# Editing a minibinder against an Rrf2 family regulator

The target is a bacterial Rrf2 family transcriptional regulator.

Target sequence: MMAKLVKFSESASLGIHAMIVLASRHGQLVPLKEIASALSASEAHLSKVLQRLHKSELLKATRGPLGGYALTREPKEISLLEVYQAIEGPLHPRSCLFSMPVCTGMACELGAFVGDLEERLRDKLANTTLADLVQG

Starting binder sequence: GSTKKEKKRKLIIELIDLAVELVEAFEKRVEKNGEPSEEDEEDVYEVLKDLHALVLIFIFSEELNN

Predicted starting complex, target first:
């Protein structure tokens, strides 16, 4: 399987949704159960995703019965690209969308478009912050 | 407020435009190279799923803030 520039797995989608919930309640500790309830998500899956986000220092965790999660930075300082990469890892360039490493003529036309598409998607993720997605 | 809604709407439209461009590029490749492989169709489908996931994220942000 070739590396993908943008792949929105269930984990990536869940992580971005979770960060939006935390951004909407910025300044509060939000317990796992409350985030899971807001997203109608499995606590087990959400816990794994939140651990990745915590490892990337995008959120902080406070343990214990009064604990929860909160953003480590202001929502305007956190891009969707950062959240995506925390879950899926760094984006890697692809020469072609399909498994055709040697481009010729018209075959390279689709490869060039895929590269352009990947760049445009990367730019959208980088230029969209959590603040853009929550009420101001 | 309304500026953020306009930015989200613009982002959704741009994602839809990218999806259309992808389908058109794929169709053009099929016209010139013949029937696509199963792998080619799966790759296009995966990109479309990713674009759709982004649209759903932007819609969710509207629902959460309302």
């Amino acid at each position: 399987m070739m590396a993908k520039l943008v792949k929105f797995s269930e984990s990536a989608s869940l992580g971005i949704h979770a960060m939006i919930v935390l951004a909407s309640r910025h300044g509060q500790l939000v317990p796992l159960k409350e985030i899971a309830s807001a997203l109608s998500a499995s606590e087990a899956h959400l816990s794994k995703v939140l651990q990745r986000l915590h490892k990337s220092e995008l959120l902080k965790a406070t343990r214990g019965p009064l604990g929860g999660y909160a953003l480590t930075r202001e929502p305007k300082e956190i891009s969707l690209l950062e959240v995506y990469q925390a879950i899926e890892g760094p984006l890697h360039p692809r020469s072609c969308l399909f498994s055709m490493p040697v481009c010729t003529g018209m075959a390279c036309e689709l490869g060039a478009f895929v590269g352009d598409l990947e760049e445009r998607l990367r730019d959208k993720l980088a230029n969209t912050t959590l603040a853009d997605l929550v009420q101001g | 407020g309304s500026t953020k809604k306009e930015k989200k709407r613009k982002l959704i439209i741009e994602l839809i435009d990218l999806a259309v461009e992808l389908v058109e590029a794929f169709e053009k490749r099929v016209e010139k190279n013949g029937e696509p492989s199963e792998e080619d169709e799966e790759d296009v489908y995966e990109v479309l799923k990713d674009l759709h996931a982004l649209v759903l994220i932007f819609i969710f942000s509207e629902e959460l803030n309302n």

Every structure and effect reported here is a computed prediction, not a measurement.

## L64I

L64I appears inconsequential for predicted binding, so the parent, meaning the best design so far, stays as it is. Near the end of binder helix 2, leucine rests against target I20 and S24, whereas isoleucine reaches V21 and S24. Trading one hydrophobic neighbor for another probably leaves this patch about equally well covered.

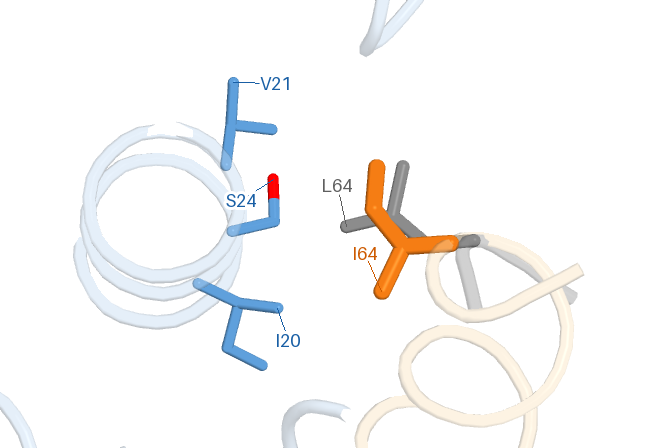
L64I beside target I20, V21 and S24, with the old side chain gray, the new one orange and target residues blue. In every panel, a dashed line is a polar contact in that particular model; the discussion ignores those that don't recur across predictions.

## L15V + E46D

Per the model, L15V + E46D probably does not alter affinity, and the parent stands. Binder L15, in helix 1, only grazes target L121 and K124, and valine makes no lasting contact. In helix 2, shortening E46 to aspartate removes a salt bridge to target K4. Binder F58 also loses target L80. These contacts seem dispensable in this setting.

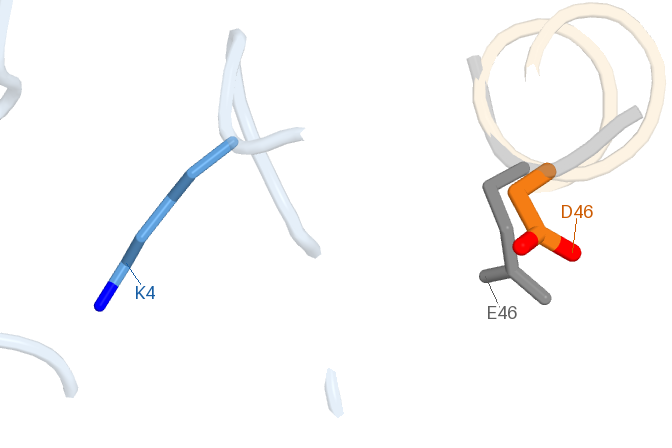
E46D with target K4.

## A25F + L56E

The binder bearing A25F + L56E is predicted to engage the target more tightly than the parent does, and it becomes the new parent. Alanine in helix 1 touches only target F113, while phenylalanine spreads across E109, L110 and F113, covering more of that helix's nonpolar surface. Binder position 56, in helix 2, merely brushes target H17 as either residue. The aromatic ring is the likelier source of the gain, though neither edit is tested alone.

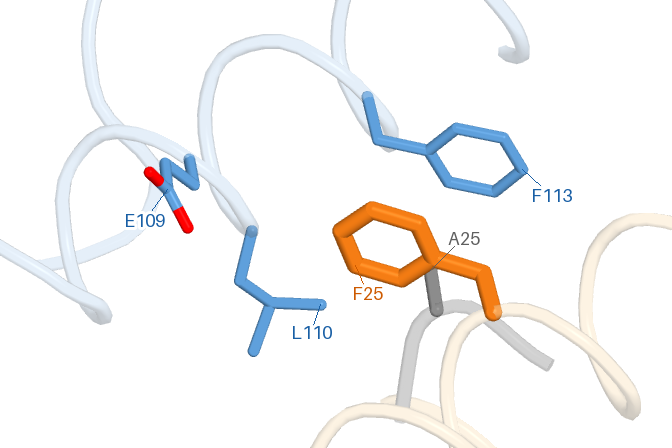
A25F with target E109, L110 and F113.

## K8M + L22Q

With K8M + L22Q included, the binder is expected to underperform the parent, and both edits are dropped. In the parent's helix 1, K8 lies against target L133 and hydrogen-bonds to its backbone, while L22 contacts target F113 and L117. The mutant cannot be placed reliably, so its contacts are unknown. Methionine lacks lysine's donor group, and glutamine brings a polar amide to a hydrophobic patch. Either could be costly.

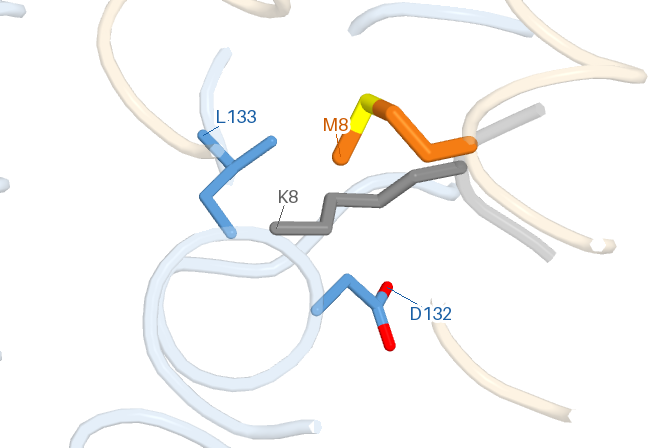
K8M with target D132 and L133.

## K4S

K4S: no predicted change in binding, and no change of parent. At the start of binder helix 1, lysine hydrogen-bonds to the backbone of target A131, and serine bonds to that of D132 instead. A small polar residue apparently serves as well as a long, charged one here.

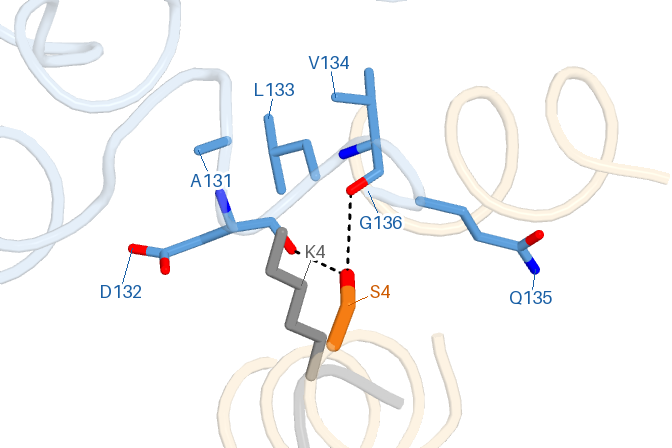
Binder K4S with target A131 through G136.

## L15M + L54E

L15M + L54E appears severely detrimental to predicted binding and is discarded. In the parent, L15 makes only glancing contact with target L121, and L54, midway along helix 2, sits against target F8. No dependable pose emerges for the mutant. Methionine is a mild replacement at a position that has already accepted valine, so suspicion falls on L54E, which would put a carboxylate into nonpolar surroundings.

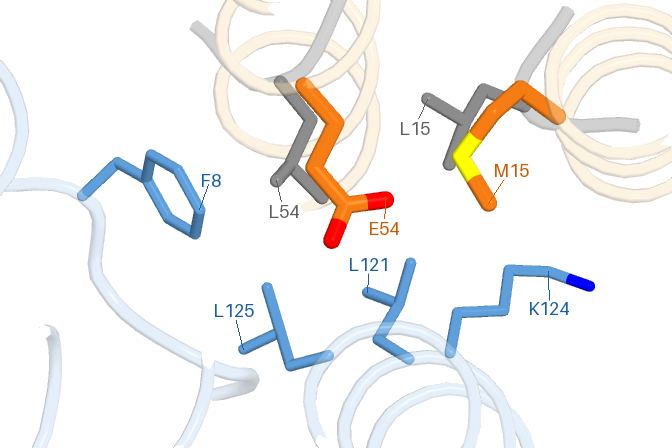
L15M + L54E with target F8, L121, K124 and L125.

## D40E + D50E

Per the model, D40E + D50E probably leaves affinity unchanged, so neither helix 2 edit is kept. Binder position 40 contacts target L110 at either length. D50 lies against target F8 and hydrogen-bonds to its backbone, whereas E50 gives up that bond and stretches along target V6, K7 and F8. Binder L18 also picks up target L121. The wider packing may offset the lost bond.

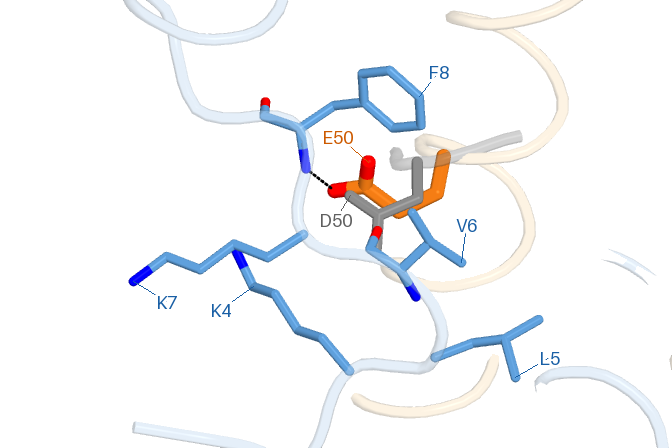
D50E with the target loop from K4 through F8.

## E46Q + F60N

The binder bearing E46Q + F60N is predicted to engage the target less tightly than the parent does, and it is set aside. Parent E46 hardly reaches target K7, but F60, late in helix 2, nestles among target H17, I20, V21 and L39. The mutant's placement is uncertain. A small, polar asparagine could hardly replace the ring on that largely hydrophobic surface, making F60N the more plausible cause.

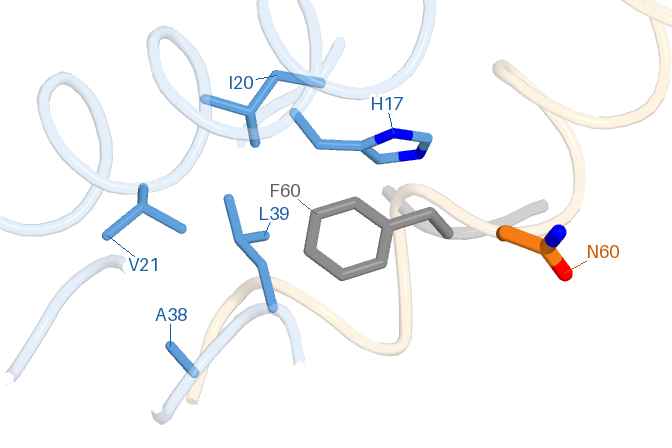
F60N with target H17, I20, V21, A38 and L39.

## L18Y + L22D

As long as L18Y + L22D is included, the binder is expected to fall short of the parent, which is retained. Both leucines face the same target helix from binder helix 1, with L18 on L117 and L22 on F113 and L117. The model finds no convincing arrangement for the mutant. Tyrosine may crowd the interface, and aspartate would bury a charge. This is the second loss involving a polar residue at position 22, although both come with another edit.

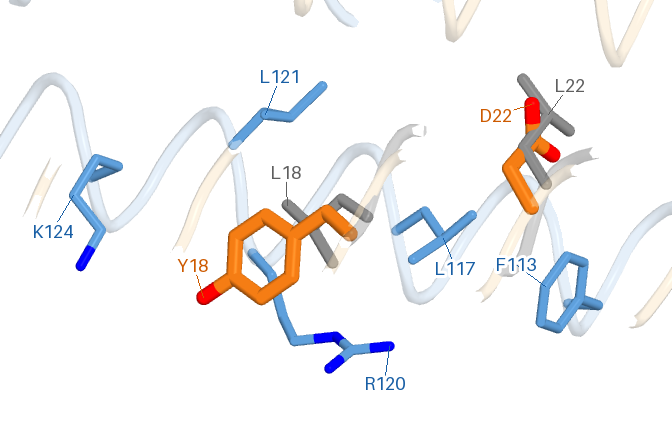
L18Y + L22D with target F113, L117, R120, L121 and K124.

## E21W

E21W: a far worse binder by prediction, and not carried forward. In binder helix 1, E21 forms a salt bridge with target R120. Tryptophan removes the negative charge and adds a large, rigid ring system. Without a trustworthy pose for the mutant, lost charge pairing and poor steric fit cannot be told apart.

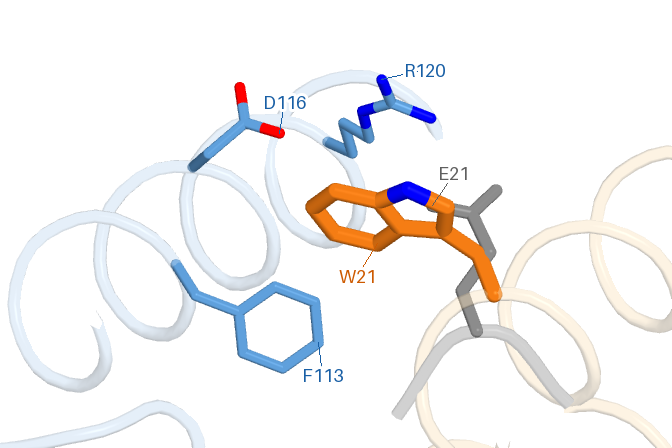
E21W with target F113, D116 and R120.

## L54V

L54V appears neutral for predicted binding, and the parent keeps leucine. Valine preserves the contact with target F8 and adds L121. Elsewhere, binder E46 gains a salt bridge to target K7, binder V47 and F58 reach target V114 and T128 respectively, and binder I57 loses target H17. Set beside the L54E mutant, this suggests that nonpolar character matters more at position 54 than exact size.

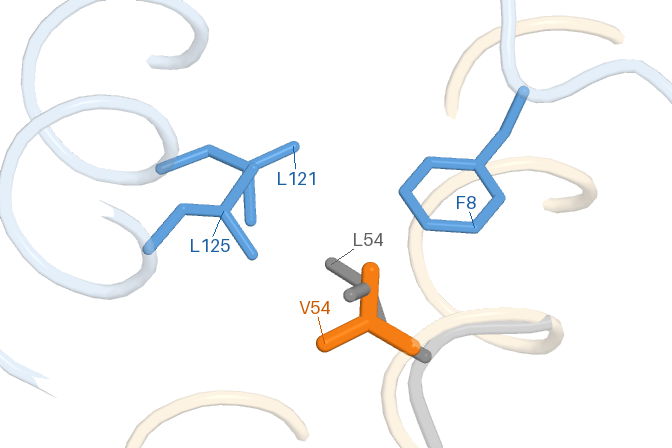
L54V with target F8, L121 and L125.

## S61I

Per the model, S61I probably lowers affinity for the target, so serine stays. Late in binder helix 2, S61 sits against target L133, whose backbone it hydrogen-bonds in the starting design. The mutant has no well-defined pose. Isoleucine is bulkier and lacks the hydroxyl, so it may fit this spot poorly despite its hydrophobic neighbor.

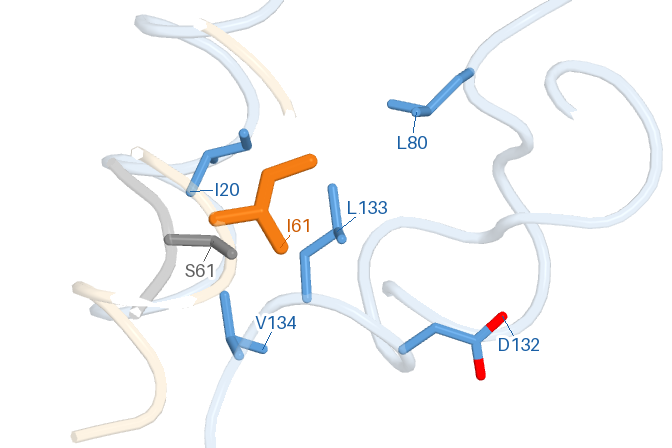
S61I, laid onto the parent's pose, with target I20, L80, D132, L133 and V134.

## L15F + E46Q

The binder bearing L15F + E46Q is predicted to engage the target about as tightly as the parent does, and it is not adopted. Phenylalanine turns a marginal contact with target L121 into packing against L121 and K124. Binder position 46 shifts from skimming target K7 to lying against target K4. The added contact brings no net benefit. That E46Q is tolerated here strengthens the case against F60N in the earlier pair.

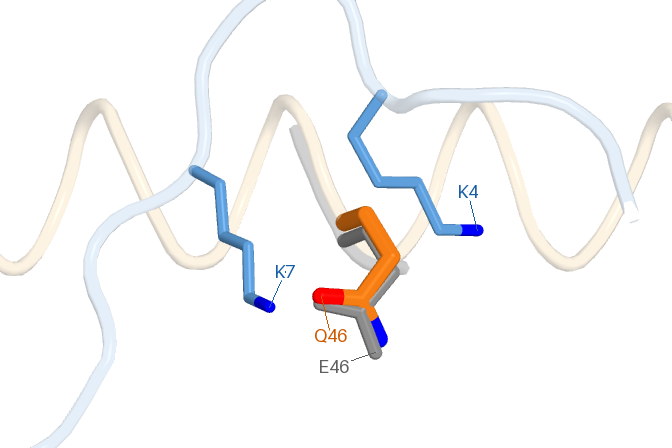
E46Q with target K4 and K7.

## L51I

With L51I included, the binder is expected to outbind the parent, and this mutant takes its place. Leucine and isoleucine both contact target L121 from the middle of binder helix 2. Nearby, binder L18 moves from target L117 to L121. The branched isoleucine may settle the hydrophobic core differently, but the contacts do not clearly explain the gain.

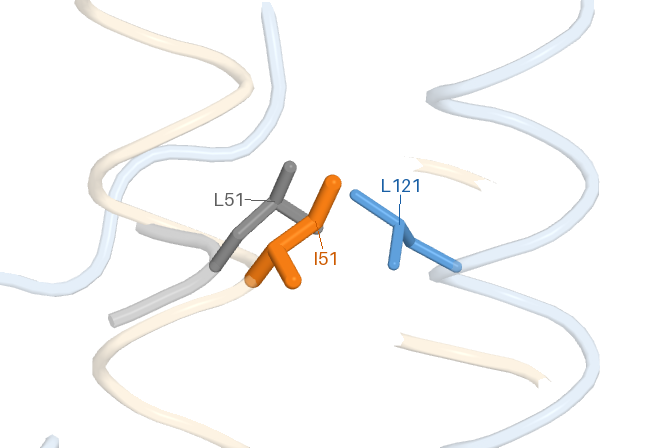
L51I with target L121.

## N33Y

N33Y: a better binder in the prediction, and the new parent. At the end of binder helix 1, asparagine contacts only target M106. Tyrosine covers G105, M106 and E109 and hydrogen-bonds to E109. Binder F26 also gains target M106, while binder L18 loses target L121. A broad ring with a polar tip seems well suited to a site where a methionine lies beside a carboxylate.

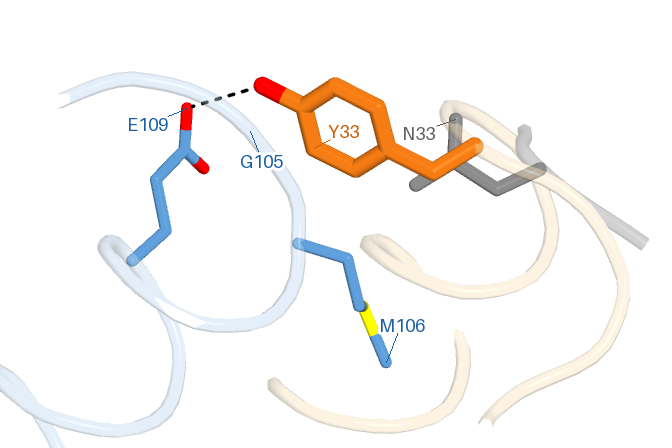
N33Y with target G105, M106 and E109.

## E21D

E21D appears to make little difference to predicted binding, and the parent keeps glutamate. Binder E21 lies against target F113 and pairs with R120, whereas the shorter aspartate loses the salt bridge and only skims F113. Binder D50 also loses target V6. Since the bridge seems expendable, the earlier E21W penalty more likely reflects tryptophan's bulk or the removal of the acidic group.

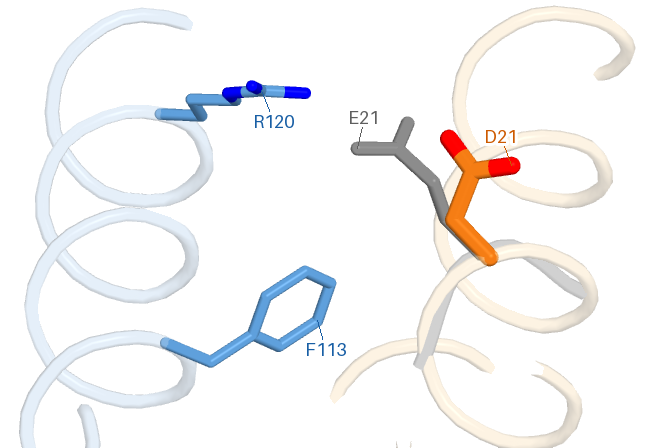
E21D with target F113 and R120.

## L15F + L22Y

Per the model, L15F + L22Y probably lowers affinity sharply, and both edits are dropped. Binder position 15 adds target L121 to its contact with K124, and position 22 expands from target F113 and L117 to include L110 and V114. Binder E14, D43 and V47 gain contacts too, but binder D40 and V44 both lose target L110, and binder L18 loses target R120.

L15F was tolerated on an earlier parent, which points toward L22Y. Its bulky, hydroxyl-bearing ring may displace neighbors from the hydrophobic surface, so touching more residues need not mean fitting better.

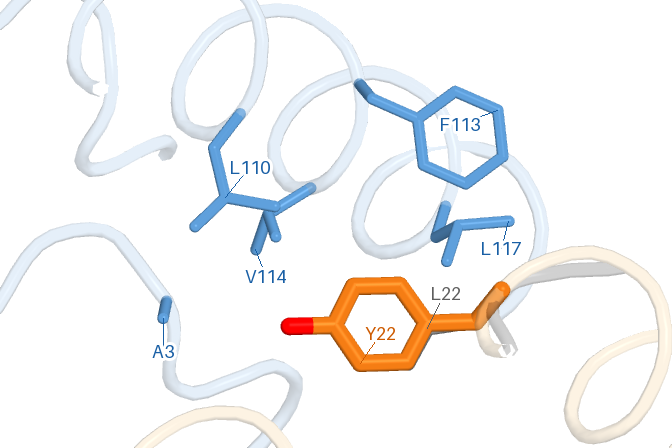
L22Y with target A3, L110, F113, V114 and L117.

## K8R + R29L

The binder bearing K8R + R29L is predicted to engage the target more tightly than the parent does, and both helix 1 edits are kept. Arginine at position 8 shifts the backbone hydrogen bond from target L133 to D132 and lies against both. Leucine at position 29 gives up a salt bridge with target E109, keeps contact with M106 and E109, and adds L110.

Binder K4, P36 and D40 gain target A131, M106 and A107, respectively, while binder F25, D50 and L54 lose target L110, V6 and L125. Better nonpolar packing at position 29 and arginine's extra donors at position 8 are both plausible contributors, but their shares are unresolved.

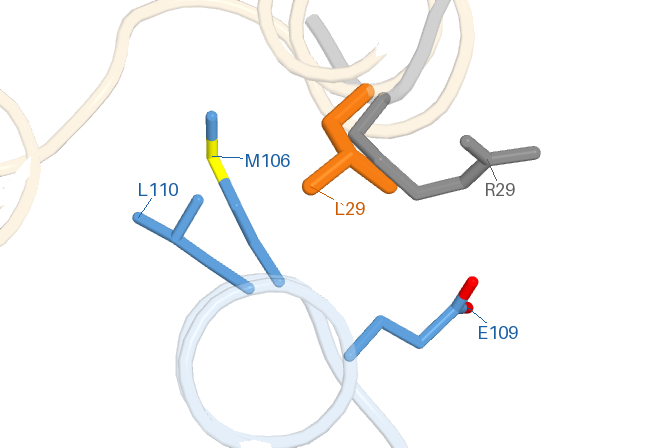
R29L with target M106, E109 and L110.

## The resulting design

The best design carries K8R + A25F + R29L + N33Y + L51I + L56E. Its predicted binding is far better than that of the starting design, and its interface is modelled with confidence.

Final binder sequence: GSTKKEKRRKLIIELIDLAVELVEFFEKLVEKYGEPSEEDEEDVYEVLKDIHALVEIFIFSEELNN

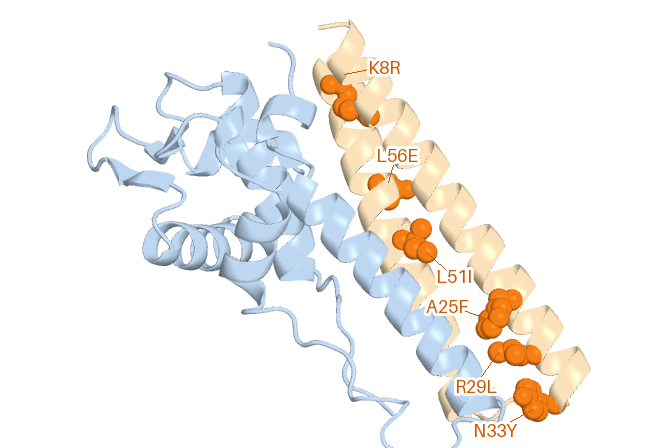
The whole final complex, with the target pale blue, the binder pale orange and side chains that differ from the start as orange spheres.

## What this target wants from a binder

The predictions favor broad hydrophobic coverage of target M106, L110 and F113. Binder F25, F26, L29 and Y33 supply it, with the tyrosine also hydrogen-bonding to target E109. Three of the four improvements include an edit along this stretch of helix 1.

In the center, they favor moderately sized aliphatic side chains: binder L22 against target F113 and L117, I51 against target L121, and leucine or valine at binder position 54 against target F8. Farther along helix 2, they favor keeping the F60 ring among target H17, I20, V21 and L39, with a small serine at position 61. The backbone around target D132 to Q135 is met by hydrogen-bonding side chains, namely binder R8, S61 and N65.

Binder positions 4, 15, 40, 46, 50 and 64 accept the replacements tried in at least one setting, and the salt bridges from binder positions 21, 29 and 46 appear dispensable. The clearest things to avoid are tryptophan at binder position 21 and isoleucine at 61. Paired edits also argue, less directly, against polar or charged residues at positions 22, 54 and 60, and against tyrosine at 22.